# Minibinder variants against dephospho-CoA kinase

The target was dephospho-CoA kinase from *Hahella chejuensis*.

Target sequence: MNQIPQHKSLVIGLTGGIASGKSAAAAKFVELDIPCIDADQVARDVVEPGEPALQHIAEHFGSALITPNGVLDRAALRKLVFNDPEQKKWLESLLHPLINQRIRDWLGACKTPYCILASPLLLETRQRELVDRILVIDVPESVQIARAMARDQNSEDLVRRIIATQSGREYKRQHADDIILNDKDLAHLYHEVAKLHEYYLELAQHDR

Starting binder: RNYKIEVREVRYSAAQRDQAEDEIFNESILAIILNEDDDEDDRPFDAVIREDKSDGSITVYYIFRYR

All structures and binding outcomes here were computed, not measured.

## Variant 1

The binder mutations were D to Q at position 18, I to N at 32 and N to Y at 35. I32 had rested against target D40 and R44; the others only grazed the target. With these introduced, predicted binding held steady, and the starting design was kept. N32 hydrogen-bonded to both D40 and R44, and Y35 lay against target R78, without evident net benefit.

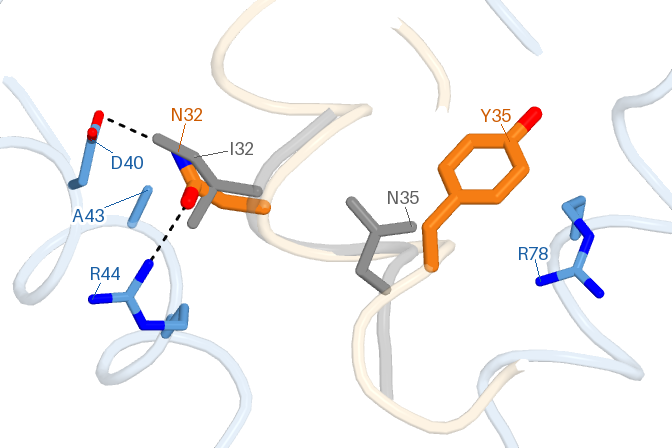
I to N at 32 and N to Y at 35 (old side chains gray, new orange), with target D40, R44 and R78 (blue). Throughout, dashed lines are the polar contacts of just the one model drawn; some don't hold up in repeat predictions, and the text doesn't count them.

## Variant 2

This variant changed F to Y at position 25, L to W at 34, V to E at 48 and E to L at 51. On the target, F25 had touched H96, I99, T125 and Q127; L34, L77 and R78; and V48, L121. Carrying these mutations, the binder roughly matched the starting design's modelled interaction, and they were dropped. The pose shifted, and W34 traded target L77 for V81 and F82, perhaps an even hydrophobic exchange.

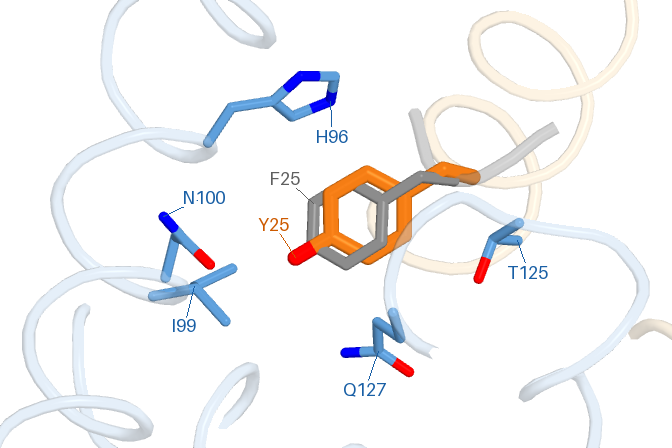
F to Y at 25, with target H96, I99, T125 and Q127.

## Variant 3

The binder helix received E to D at position 23, F to E at 25, I to T at 32 and I to V at 33. F25 had lain against target H96 and I99, and I33 against target A43, V47 and L95. The variant was predicted to associate less readily than the starting design. T32 and V33 kept their predecessors' contacts, while E25 hydrogen-bonded to H96 but lost I99. Placing a charge on this partly hydrophobic patch was the likeliest cost.

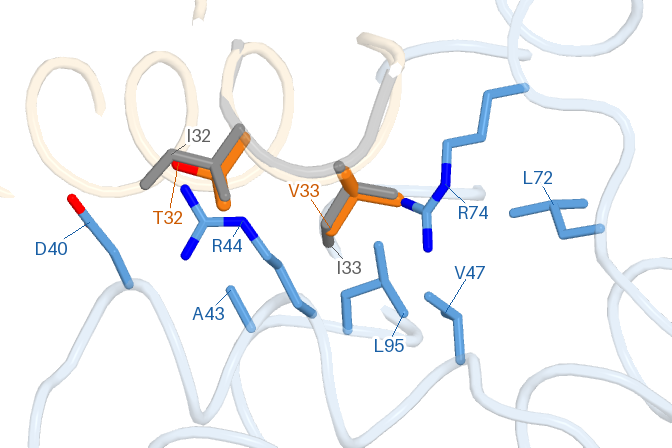
I to V at 33 and I to T at 32, with target D40, A43, V47 and L95.

## Variant 4

The mutations were F to I at position 25, S to R at 28, D to Y at 46 and K to H at 53. F25 had occupied the target's H96 patch, while S28 and D46 only brushed target L121 and I18, respectively. Predicted affinity improved, making this the best design so far.

In a shifted pose, R28 formed a salt bridge with target D40 and leaned on L121. Y46, on the second strand, met target I18 and I162 and hydrogen-bonded to D152, while I25 kept most of the old contacts. The added reach of R28 and Y46 plausibly helped, though neither was tested alone.

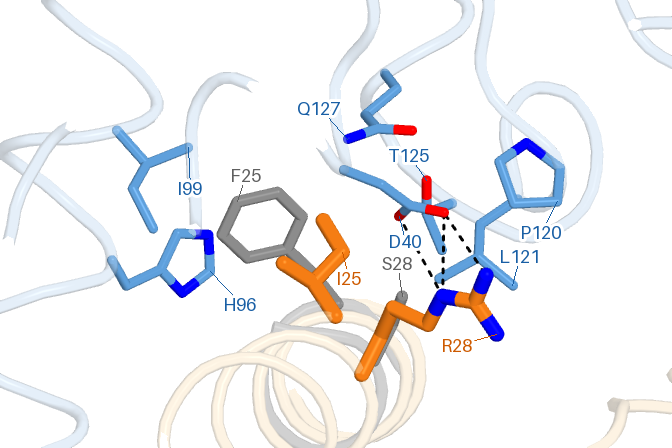
F to I at 25 and S to R at 28, with target D40, H96, L121 and T125.

## Variant 5

This variant changed V to I at position 7, I to T at 32, I to V at 33 and D to E at 37. Only I32 and I33 had made steady contacts, around target R44 and V47. The computed effect on binding was neutral, and nothing was kept. I7 reached target M149 and R161, but E37 approached target E48, where repulsion may have offset any gain.

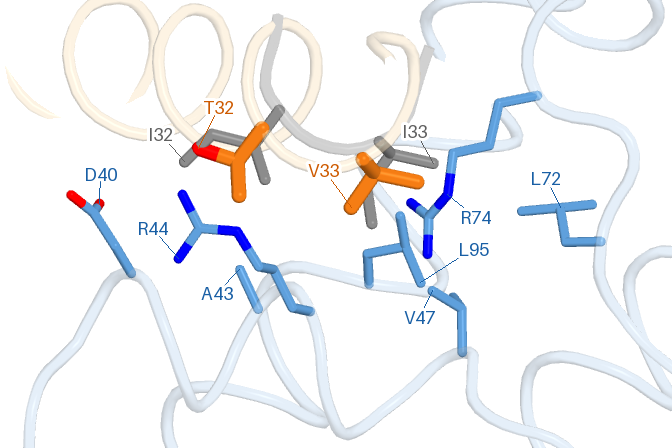
I to V at 33 and I to T at 32, with target A43, R44, V47 and L95.

## Variant 6

The mutations were R to D at position 11, A to S at 15, I to V at 33 and D to A at 42. Only I33 had engaged the target, at V47, L95 and R74. According to the prediction, the variant bound slightly better, and it became the best design so far. V33 kept the same partners and the others found none, so contacts did not explain the small gain.

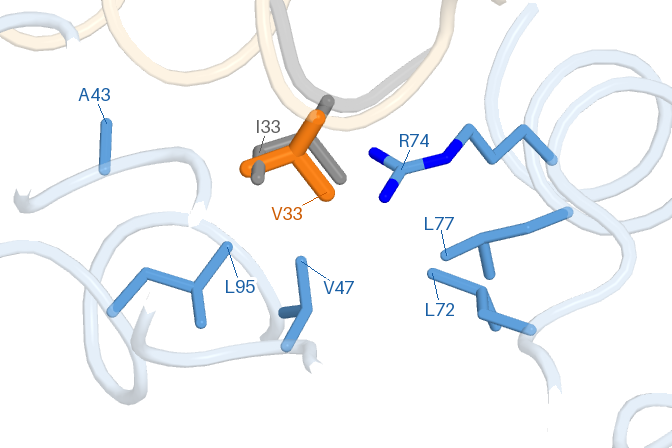
I to V at 33, with target V47, R74 and L95.

## Variant 7

The binder received E to K at position 9, I to T at 32 and F to L at 45. I32 had touched target D40, A43 and R44, and loop residue F45 touched target L121. With these introduced, predicted binding improved, and all were carried forward. T32 kept its neighbours, while K9 and L45 made no steady contact. New packing elsewhere, including binder V33 on target A43 and binder L34 on target L91, suggested a better-seated helix.

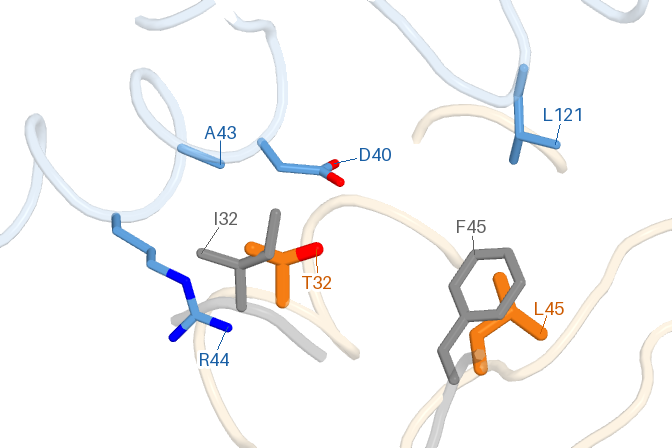
I to T at 32 and F to L at 45, with target D40, A43, R44 and L121.

## Variant 8

This variant changed E to L at position 21, N to D at 26, L to V at 34 and R to V at 43. On the target, E21 had paired with R128, N26 with H96, and L34 with L77, R78 and L91. Carrying these mutations, the binder formed a weaker modelled interaction than the best design so far. L21 lost the salt bridge, D26 faced like-charged target E92, and V34 lost L91 and a backbone hydrogen bond to R78. Any could have contributed.

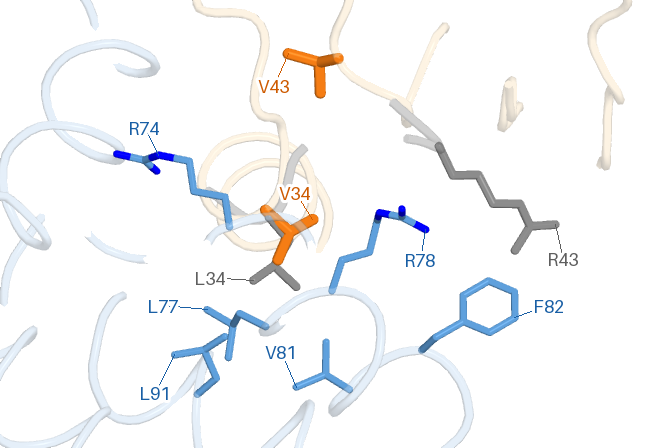
L to V at 34 and R to V at 43, with target L77, R78, F82 and L91.

## Variant 9

The mutations were I to Q at position 25, N to Q at 26, R to V at 28 and D to Q at 39. I25 and N26 had contacted target H96, while R28 and D39 formed salt bridges with target D40 and R78. The variant was predicted to associate far less readily than the best design so far. Both bridges vanished, probably outweighing new hydrogen bonds from Q25 to target E92 and H96.

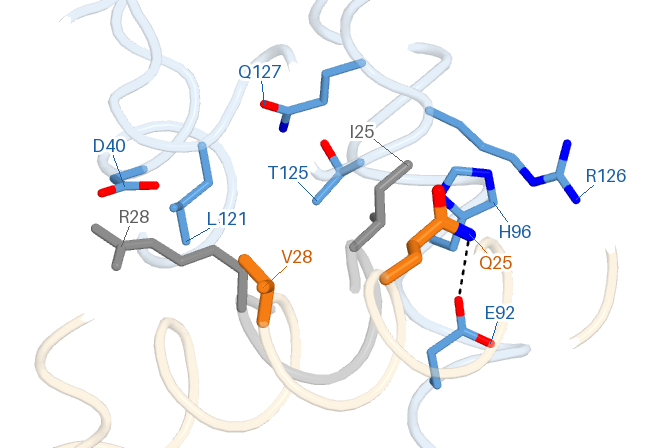
I to Q at 25 and R to V at 28, with target D40, E92, H96 and L121.

## Variant 10

The binder received V to I at position 7, R to I at 17 and E to D at 23, none previously in steady contact. Predicted affinity stayed about the same, and the mutations were dropped. Only I7 reached the target, at T165, suggesting that these positions were peripheral.

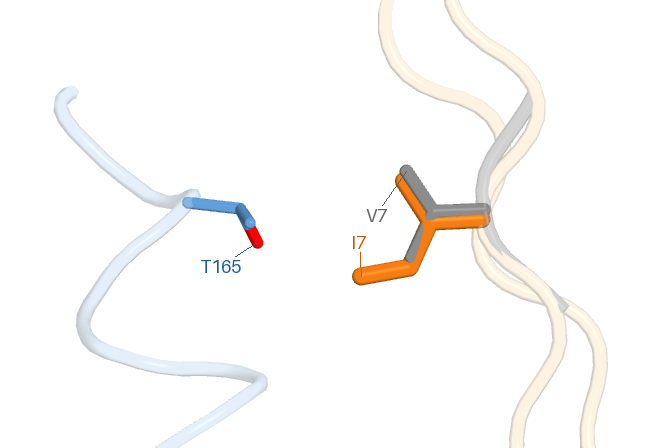
V to I at 7, with target T165.

## Variant 11

This variant changed D to Q at position 18, D to W at 22 and I to V at 29. D22 had formed a salt bridge with target R126, and I29 sat against target L95, H96 and I99. The computed effect on binding was unfavorable. W22 touched H96 but gave up the bridge, and the shorter V29 lost H96; either loss may have mattered.

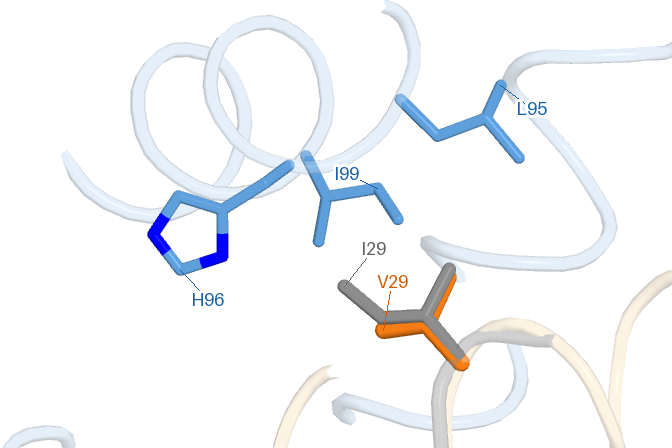
I to V at 29, with target L95, H96 and I99.

## Variant 12

The mutations were L to Q at position 34, A to Y at 42 and I to V at 49. On the target, L34 had touched L77, R78 and L91, A42 grazed R78, and I49 met G168. According to the prediction, the variant bound worse than the best design so far. Polar Q34 lost both leucines, which a hydrogen bond from Y42 to R78 apparently could not make up for.

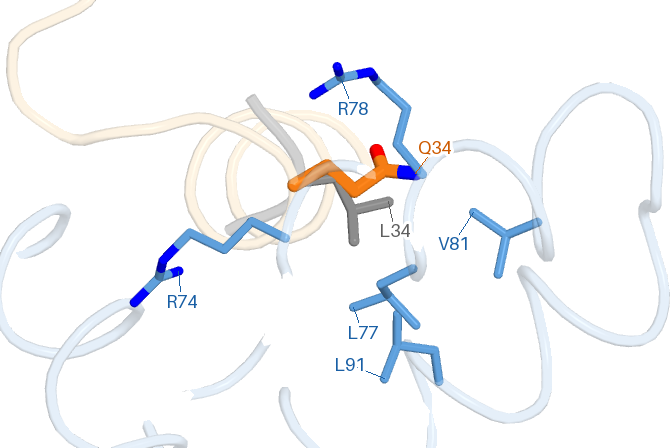
L to Q at 34, with target L77, R78 and L91.

## Variant 13

The binder received R to Y at position 28, V to W at 33, L to V at 34 and E to H at 51. R28 had paired with target D40 and E51 with target S167, while V33 and L34 covered the hydrophobic patch around target V47 and L77. With these introduced, predicted binding declined sharply. W33 touched more target residues, but Y28 replaced the salt bridge with a hydrogen bond and V34 kept only target R78. Tryptophan's bulk may also have unseated the helix.

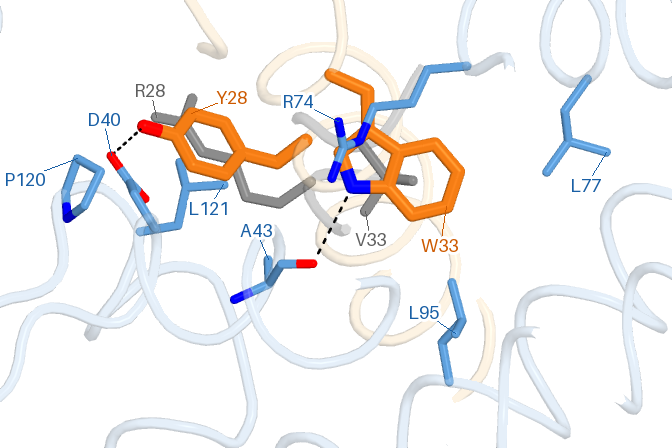
V to W at 33 and R to Y at 28, with target D40, L77, L95 and L121.

## Variant 14

This variant changed D to W at position 22, L to N at 30 and R to Y at 50. On the target, D22 had paired with R126, L30 touched K88, L91 and E92, and R50 hydrogen-bonded to E124 and Y171. Carrying these mutations, the binder formed a far weaker modelled interaction than the best design so far. N30 retained only E92, Y50 lost both hydrogen bonds, and W22 lost the salt bridge. The costs probably accumulated.

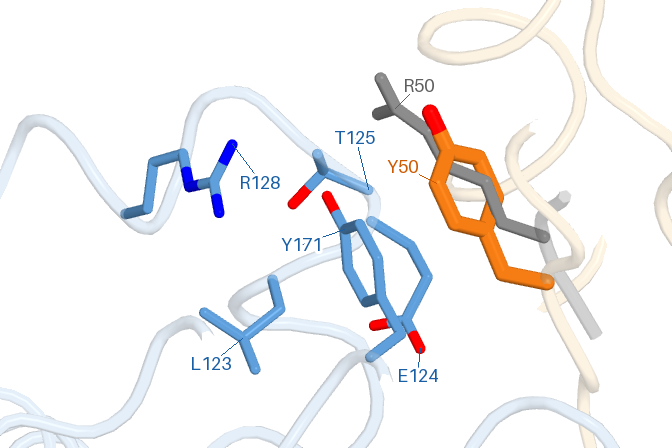
R to Y at 50, with target E124, R128 and Y171.

## What the predictions favored

Variant 7, which also carried the mutations of variants 4 and 6, was best overall. It was predicted to bind far better than the starting design, with a confidently modelled interface.

Final binder: RNYKIEVRKVDYSASQRDQAEDEIINERILATVLNEDDDEDARPLYAVIREDHSDGSITVYYIFRYR

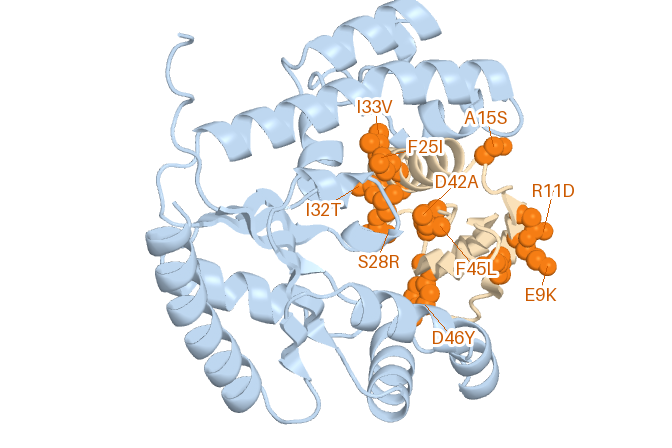
The final complex, with the target pale blue, the binder pale orange and changed side chains as orange spheres.

The predictions favored a binder helix with aliphatic I25, I29, L30, V33 and L34 against target V47, L77, L91, L95, H96 and I99. Complementary charges flanked that face: binder E21, D22 and R28 paired with target R128, R126 and D40, and loop residue D39 with target R78. Binder position 32 accepted a small polar residue. On the second strand, Y46 and R50 combined packing with hydrogen bonds.

Because mutations came in groups, individual preferences remained inferences. The predictions argued against giving up those salt bridges, and against glutamate or glutamine at 25, polar residues at 30 or 34, shorter side chains at 29 or 34, and tryptophan at 22 or 33.